Editing a minibinder against a universal stress protein

The target is a universal stress protein from Planctomycetota.

Target sequence: MFQILRILYATDFSSYSNQAYFHAVAIAERTGAELVICHVYQPKQGRDSEYWREQLEQIRPNNAAIPIQHVLLEGDPADEIVRYATEANMNMLVIGTHGRSGVDRLMMGSVAERILRDSPCSVLVVKLPKGVSTPIRTQRETATAH

Starting minibinder sequence: MKREEVIEEFLEEYNGEYYAVIVIFFDPDKDDEEEYREFKRELKELEEELREFGIPINIIIVRPKRR

Co-folded model of the target and the binder:
Amino acid sequence: MFQILRILYATDFSSYSNQAYFHAVAIAERTGAELVICHVYQPKQGRDSEYWREQLEQIRPNNAAIPIQHVLLEGDPADEIVRYATEANMNMLVIGTHGRSGVDRLMMGSVAERILRDSPCSVLVVKLPKGVSTPIRTQRETATAH
Amino acid sequence: MKREEVIEEFLEEYNGEYYAVIVIFFDPDKDDEEEYREFKRELKELEEELREFGIPINIIIVRPKRR
């Protein structure tokens, strides 16, 4: 299906995934697509699902006309994102490239690379440019993450 | 060209400059050519709209070579 009806934005709550959020919102706003906001947590990390659900549900666009859904997944990030995108018939995935330390060039993170190899649909990959934190046109987007 | 090879080429080309890239996967055995052409048209329109609002994106289309 080559239509932008449902967009899956995956966050790891890093500052770099916040940039990908701006693109996801902008696309949903212009296309009228539903924006599905997801996080994949790993049960052995000391935080329970209720903690991550509370963090995830704070992410919402200023524009209330955008239909949104929050989805908390459990397991391996790349596997769960690809599985959910397949089962829920996502038309586009929106991901950031960062989440790995120790890479000093434009290396795709291992989660993002695996998603690119296995995604059932188009993937928007967002990498933060050096020295740029927020695009000017998307500054009206209210950041509610704490 | 296999999907893995196209992804490797993409990773090599995007080693430093752009921060938003749409990668599109088209399989001629599974996907409808007419729907694909319409989708490309819609993406080009979206790209123009987003650039007007200061949201740069680039579109790379992954299409297997004919066999």

All structures and changes in binding described here are computational predictions, and none has been confirmed by measurement.

The first variant is F25I/D31N. Binder F25, on the first strand, grazes target residues including L116 and V123, while binder D31, in a loop, rests against target F2. Relative to the starting design, the variant is predicted to bind worse. It cannot be placed on the target with confidence, so no contacts explain the loss, and both edits are dropped.

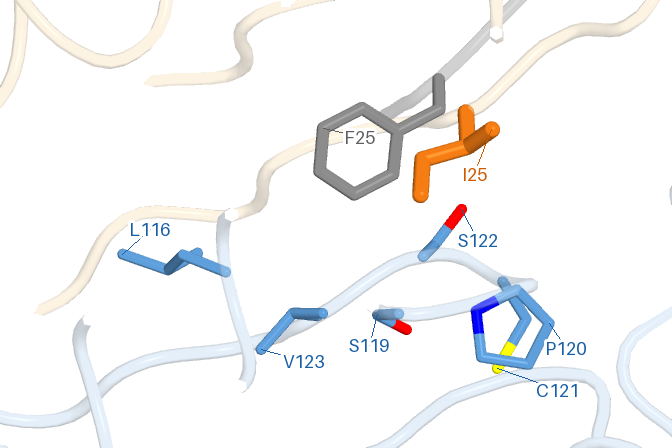
F25I near target L116, S119, C121 and V123, with the old side chain gray, the new one orange and target residues blue. Throughout, dashed lines are the polar contacts of just the one model drawn; only those that persist from model to model count as bonds in the text.

Next comes R3N/L11F/F39E/E42Y. On the binder's first helix, R3 hydrogen-bonds to the target backbone at L116, R117 and S119, and L11 contacts target M108 and E113. On the second helix, F39 lies against target F2, Q3 and I4, and E42 has no steady partner. Introducing these edits is predicted to raise binding, and all four are carried forward. The pose shifts: N3 keeps the bond to target L116, and F11 reaches target T97, V125 and K127. Y42 takes over the target's F2, Q3 and I4, while E39 stays on F2 and hydrogen-bonds to target S122. Aromatic packing joined by a new polar contact may help, but no edit can be credited alone.

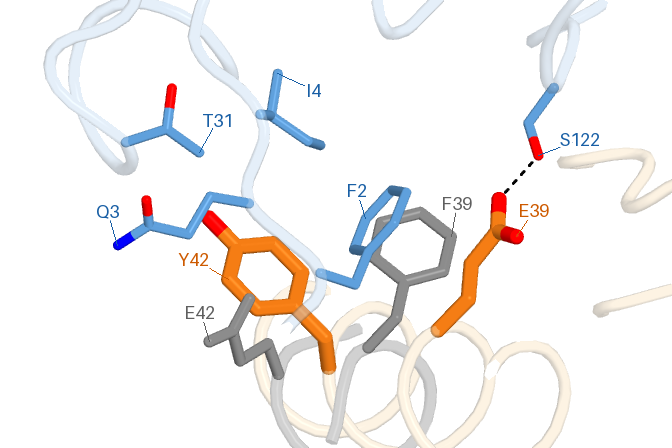
F39E and E42Y with target F2, Q3, I4, T31 and S122.

In L46F/I55V, binder L46 on the second helix starts against target I27 and R30, and the loop residue I55 only brushes target A26. Predicted binding strength seems lower than for the best design so far. V55 settles on A26, but F46 turns to target F2, I4 and T31. The ring may be too bulky for leucine's place against the target helix.

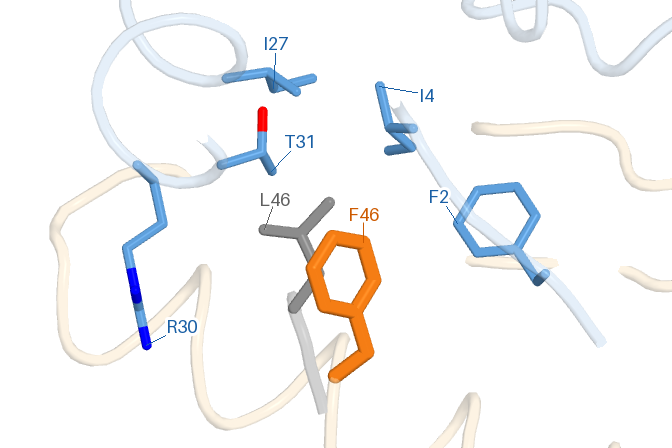
L46F with target F2, I4, I27, R30 and T31.

F11S/L43I changes binder F11, which contacts target T97, V125 and K127, and L43, which touches target F2 from the second helix. With these edits, binding is expected to decrease. The pose moves, and although I43 still meets F2, S11 has no lasting contact. Serine is probably too small and polar to cover the surface the ring did.

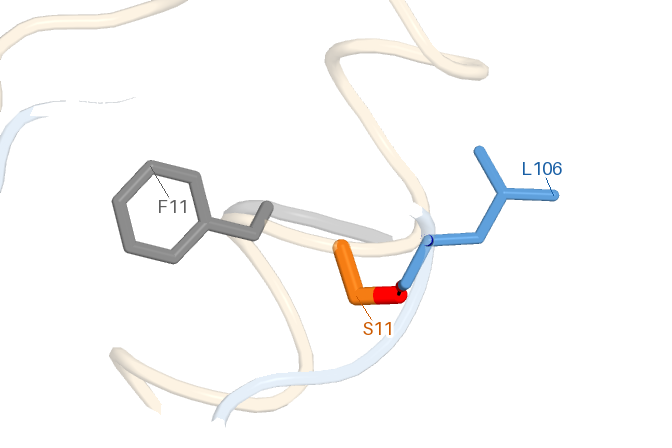
F11S near target L106, with the old binder laid onto the new pose.

I22S/F25Y alters the binder's first strand, where I22 lies on target M92 and L124, and F25 now nestles against target L116, S119, C121, S122 and V123. Relative to the best design so far, it is predicted to bind far worse. Both new residues make only glancing contact. Serine gives up hydrophobic bulk and tyrosine's hydroxyl may not fit the site, so either could be responsible.

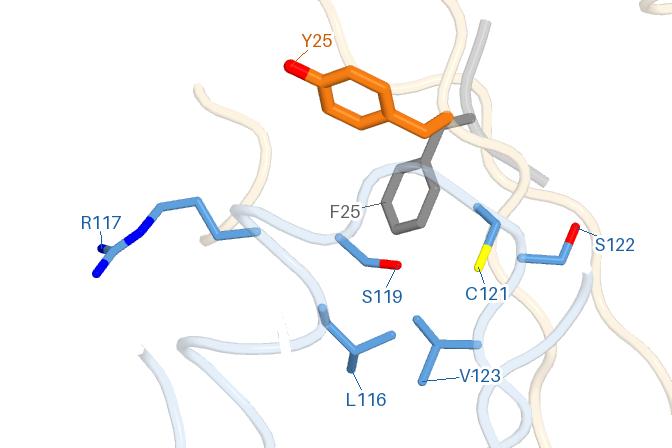
F25Y with target L116, R117, S119, C121, S122 and V123.

In E4Y/Y19D, binder E4 on the first helix forms a salt bridge with target R117 but sits beside the like-charged target E113. The binder's loop residue Y19 shares a backbone hydrogen bond with target K127. Introducing the pair should leave predicted binding about the same, and it is not kept. Y4 contacts E113, perhaps trading the salt bridge for less repulsion. D19 keeps the backbone bond, which needs no particular side chain.

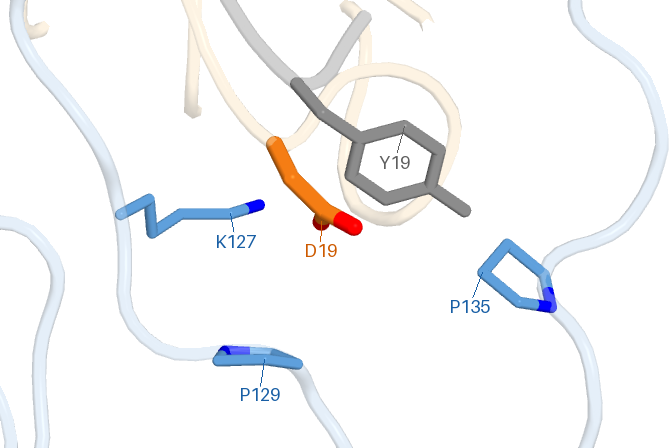
Y19D with target K127, P129 and P135.

N15P/F53I replaces binder N15, a loop residue with no steady target contact, and F53, which leans on target R30 from the second helix. Computed binding strength seems higher than for the best design so far, so both edits stay. P15 also lacks a partner, and I53 still meets R30. Proline may stiffen the loop, but the contacts do not explain the gain.

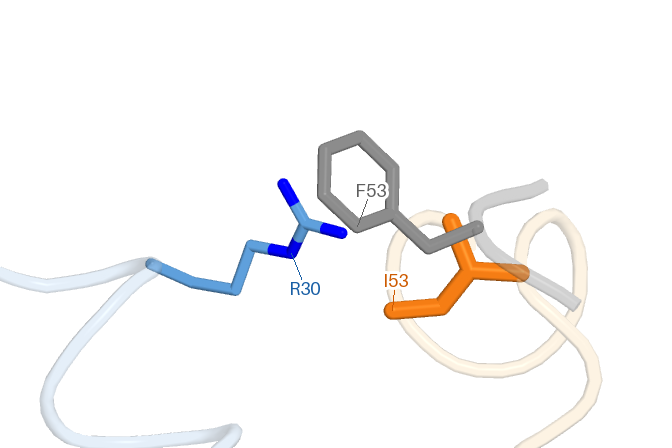
F53I beside target R30.

A20I/Y42R changes binder A20, on the first strand against target H23, and Y42, which covers target F2, Q3, I4 and T31. Binding is expected to fall sharply. I20 still touches H23, but binder Y18 loses its hold on that histidine, and R42 merely skims target F2. Isoleucine may crowd its neighbors, and a flexible, charged arginine is probably a poor substitute for a ring.

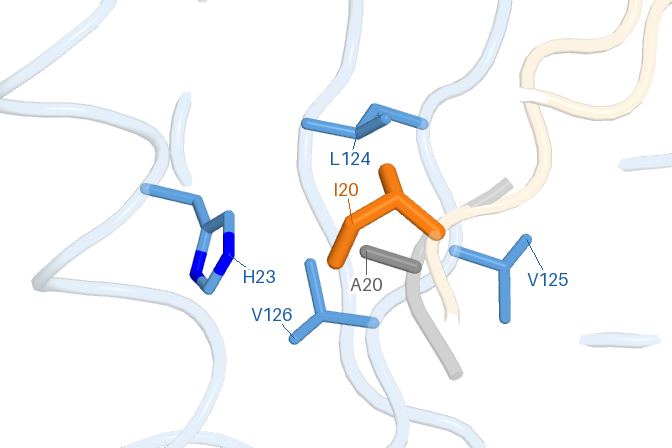
A20I with target H23, L124, V125 and V126.

In Y18W/L46A, binder Y18 is a loop residue that hydrogen-bonds to target H23 and touches target P129, and L46 contacts target I27 and R30. Relative to the best design so far, the variant is predicted to bind much worse. No reliable binding arrangement emerges. Tryptophan lacks tyrosine's hydroxyl and alanine lacks leucine's reach, but neither explanation can be checked against contacts.

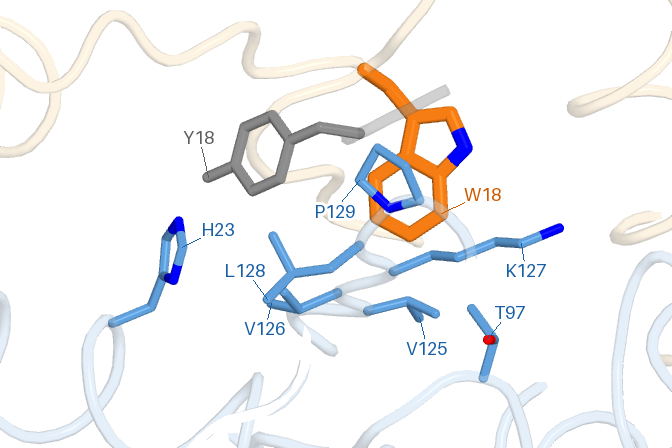
Y18W near target H23, K127 and P129, with the variant laid onto the earlier design's pose.

E4A/I24V removes binder E4, with its salt bridge to target R117 and its repulsion from target E113, and shortens I24, a strand residue just grazing target S122. These edits are predicted to leave binding roughly intact and are not adopted. A4 fits against target M108 and E113, binder E8 gains a hydrogen bond to the M108 backbone, and V24 remains peripheral. Again the salt bridge looks dispensable.

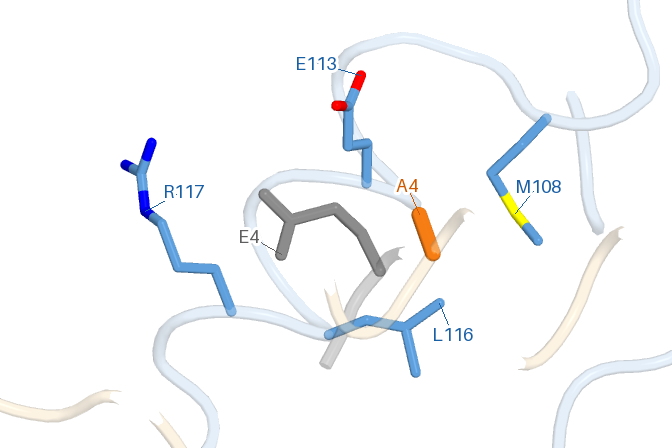
E4A with target M108, E113, L116 and R117.

G16V/Y42F involves binder G16, in a loop skimming target K127, P129 and K130, and Y42, on target F2, Q3, I4 and T31. Modelled binding strength seems lower than for the best design so far. V16 brushes only K127, and F42 keeps tyrosine's partners except Q3. The hydroxyl may matter, or the loop may need glycine's flexibility.

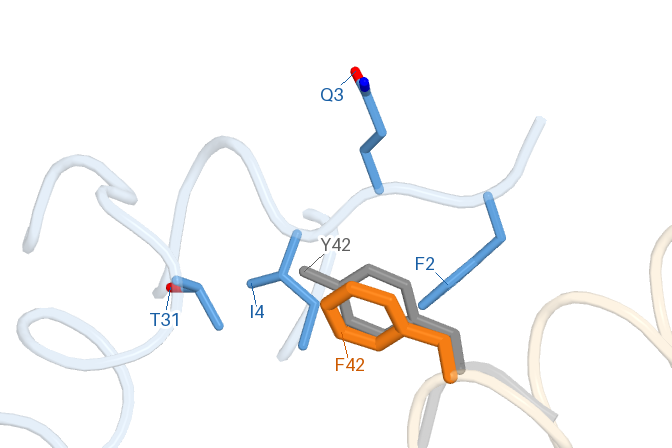
Y42F with target F2, Q3, I4 and T31.

In F11W/Y42H/I53F/K65R, binder F11 currently touches target M108 and V125, Y42 covers the target's N-terminal residues and T31, I53 meets target R30, and K65 in the tail has no steady partner. Binding is expected to decrease. W11 spreads over more target residues, including L106 and K127, while F53 and R65 match their predecessors' contacts. H42 hydrogen-bonds to the backbone of target F2 but loses Q3, I4 and T31, which may outweigh anything tryptophan adds.

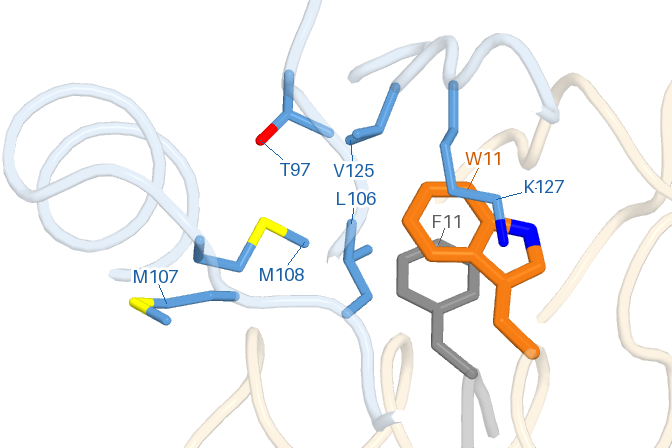
F11W with target T97, L106, M108, V125 and K127.

E38Q/L46E edits the binder's second helix, where E38 lightly touches target M1 and F2, and L46 lies against target I27 and R30. Relative to the best design so far, predicted binding is far worse. The model finds no convincing placement for it. A charge beside the hydrophobic I27 is a plausible cause, and the phenylalanine and alanine variants also point toward leucine at 46, though each carried a second edit.

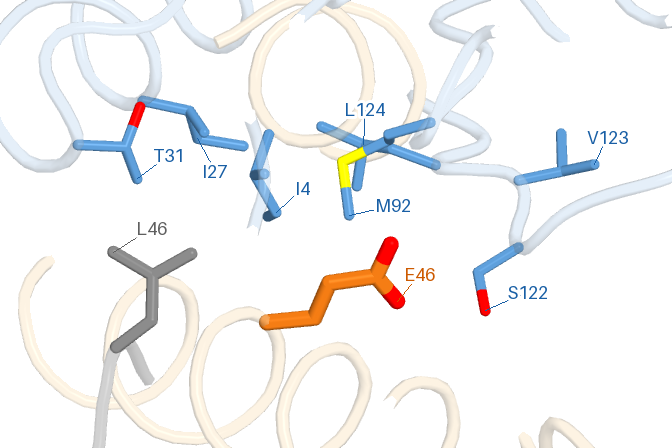
L46E near target I4, I27, T31 and M92, with the variant laid onto the earlier design's pose.

E39N/I53K changes binder E39, which touches target F2 and hydrogen-bonds to target S122, and I53, next to target R30. Introducing these edits is predicted to lower binding greatly. N39 bonds to the F2 backbone instead of S122, and K53 stays against R30. The lost serine bond and the pairing of two positive side chains are both possible causes.

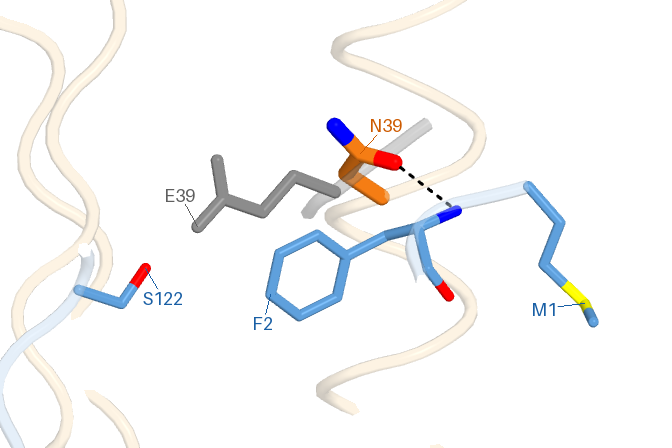
E39N with target M1, F2 and S122.

E4A/Y19D combines two edits seen separately. Binder E4 lies between target E113 and R117, and Y19 touches target K127 and bonds to its backbone. Predicted binding strength seems higher than for the best design so far, and both are carried forward. A4 contacts target M108 and E113, D19 keeps the backbone bond, and binder E8 bonds to the M108 backbone, although binder Y18 leaves target H23. Alanine may let the helix sit closer, and aspartate may suit the nearby lysine. Each edit earlier appeared in a neutral variant, so the benefit seems to depend on context.

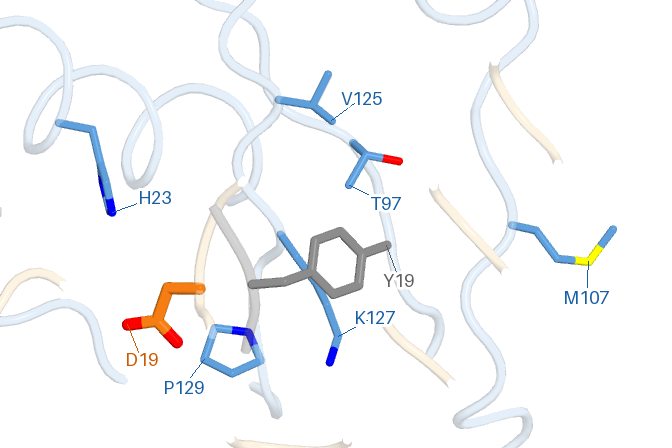
Y19D with target H23, V125, K127 and P129.

A20S/I61V alters binder A20, now against target L124 and V126, and I61, a second-strand residue with no steady target contact. Binding is expected to increase, and both edits are kept. S20 hydrogen-bonds to target H23 while still touching V126, and binder E12 gains a salt bridge to target R105. V61 remains without a partner. Serine may supply the bond that Y18 gave up, without the bulk of the isoleucine tried earlier.

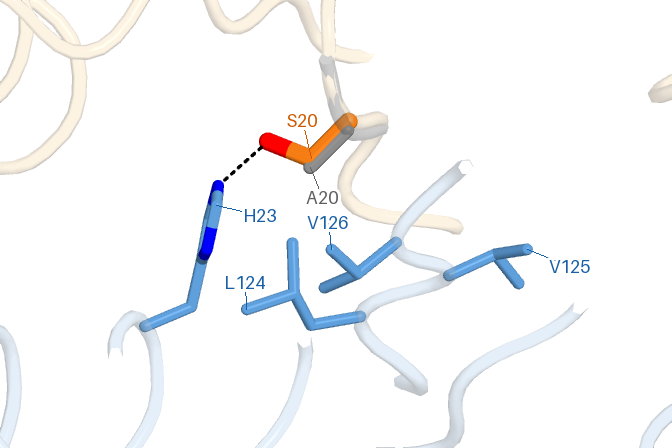
A20S with target H23, L124, V125 and V126.

In F25R/L50M, binder F25 starts against target L116, C121 and V123, and L50 on the second helix against target A26 and I27. Relative to the best design so far, the variant is predicted to bind far worse. M50 keeps leucine's partners, while R25 swaps hydrophobic packing for hydrogen bonds to the target backbone at R117 and S119. Together with the isoleucine and tyrosine variants, this suggests a site that fits phenylalanine closely.

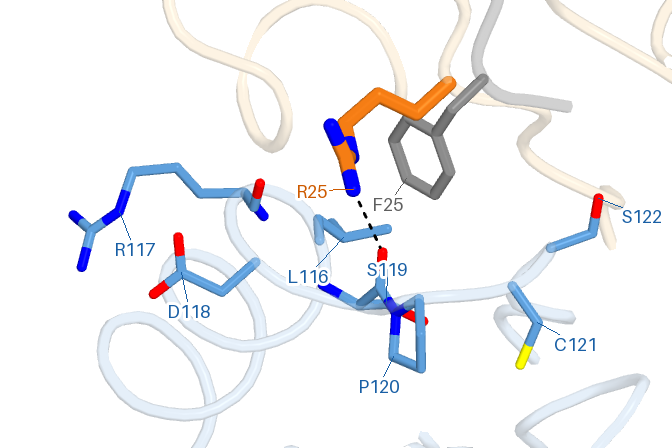
F25R with target L116, R117, S119 and C121.

I7V/N58G trims binder I7, on the first helix against target L116 and V125, and N58, which has no steady target contact from the second strand. Introducing the pair is predicted to raise binding, so it is retained. V7 touches only V125 and G58 has no partner, but binder S20 now contacts target L124, and binder V23 regains target L116. The smaller valine may let the strand settle, though glycine could also contribute.

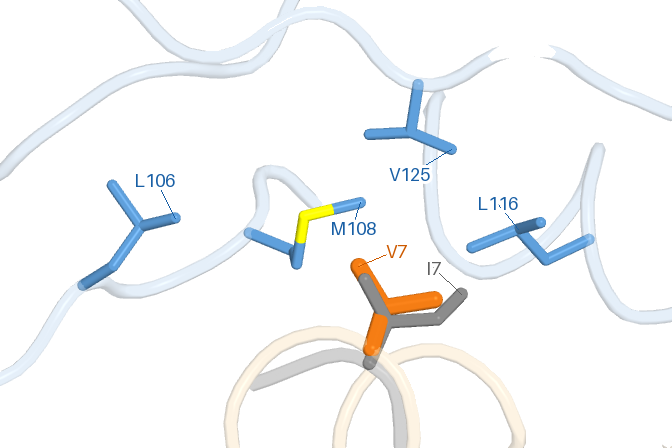
I7V with target L106, M108, L116 and V125.

E5K/D19L changes binder E5, on the first helix without a steady target partner, and D19, backbone-bonded to target K127. Computed binding strength seems level with the best design so far, and the edits are not kept. K5 finds no partner, while L19 preserves the bond and adds contact with target H23. Position 19 appears to act mainly through its backbone.

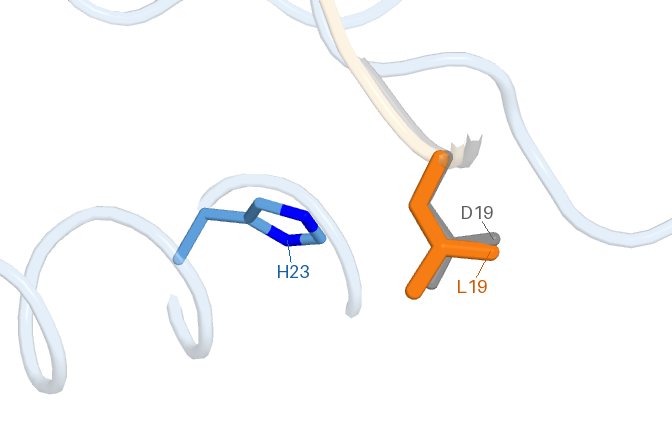
D19L beside target H23.

The best design overall carries R3N/E4A/I7V/L11F/N15P/Y19D/A20S/F39E/E42Y/F53I/N58G/I61V. It is predicted to bind far better than the starting design, with a confidently modelled interface.

Final sequence: MKNAEVVEEFFEEYPGEYDSVIVIFFDPDKDDEEEYREEKRYLKELEEELREIGIPIGIIVVRPKRR

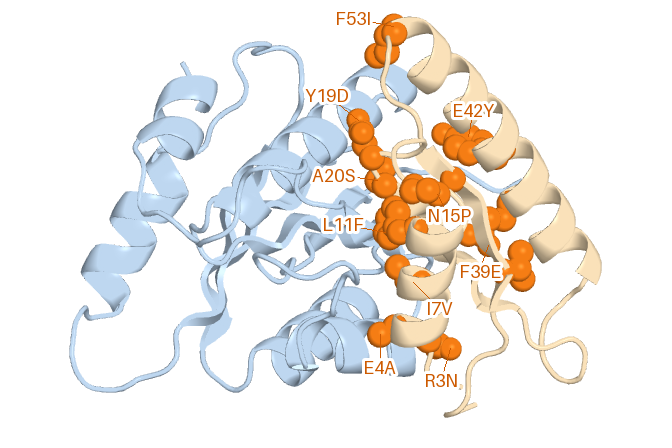
The final complex, with the target pale blue, the binder pale orange and side chains that differ from the start as orange spheres.

The predictions favor a binder that pairs a strand with the target's own, through backbone bonds from binder positions 19, 21 and 23 to target K127, V125 and V123. Along that strand they favor a small hydrogen-bonding serine at 20 for target H23, a hydrophobic residue at 22 for target M92, and phenylalanine at 25 against target L116, C121 and V123. On the first helix, the preference is for small residues at 4 and 7, facing target M108, E113 and V125, and phenylalanine at 11. On the second, it is for glutamate at 39 to reach target S122, tyrosine at 42 over target F2, Q3, I4 and T31, and aliphatic residues at 46, 50 and 53 along target A26, I27 and R30.

The predictions disfavor charge at binder positions 25 and 46, positive charge at 42 or 53, bulk at 20, and small polar residues at 11 or 22. Because every variant combined edits, these preferences are inferences, best supported at 25, 42 and 46, where several different replacements each came with weaker predicted binding.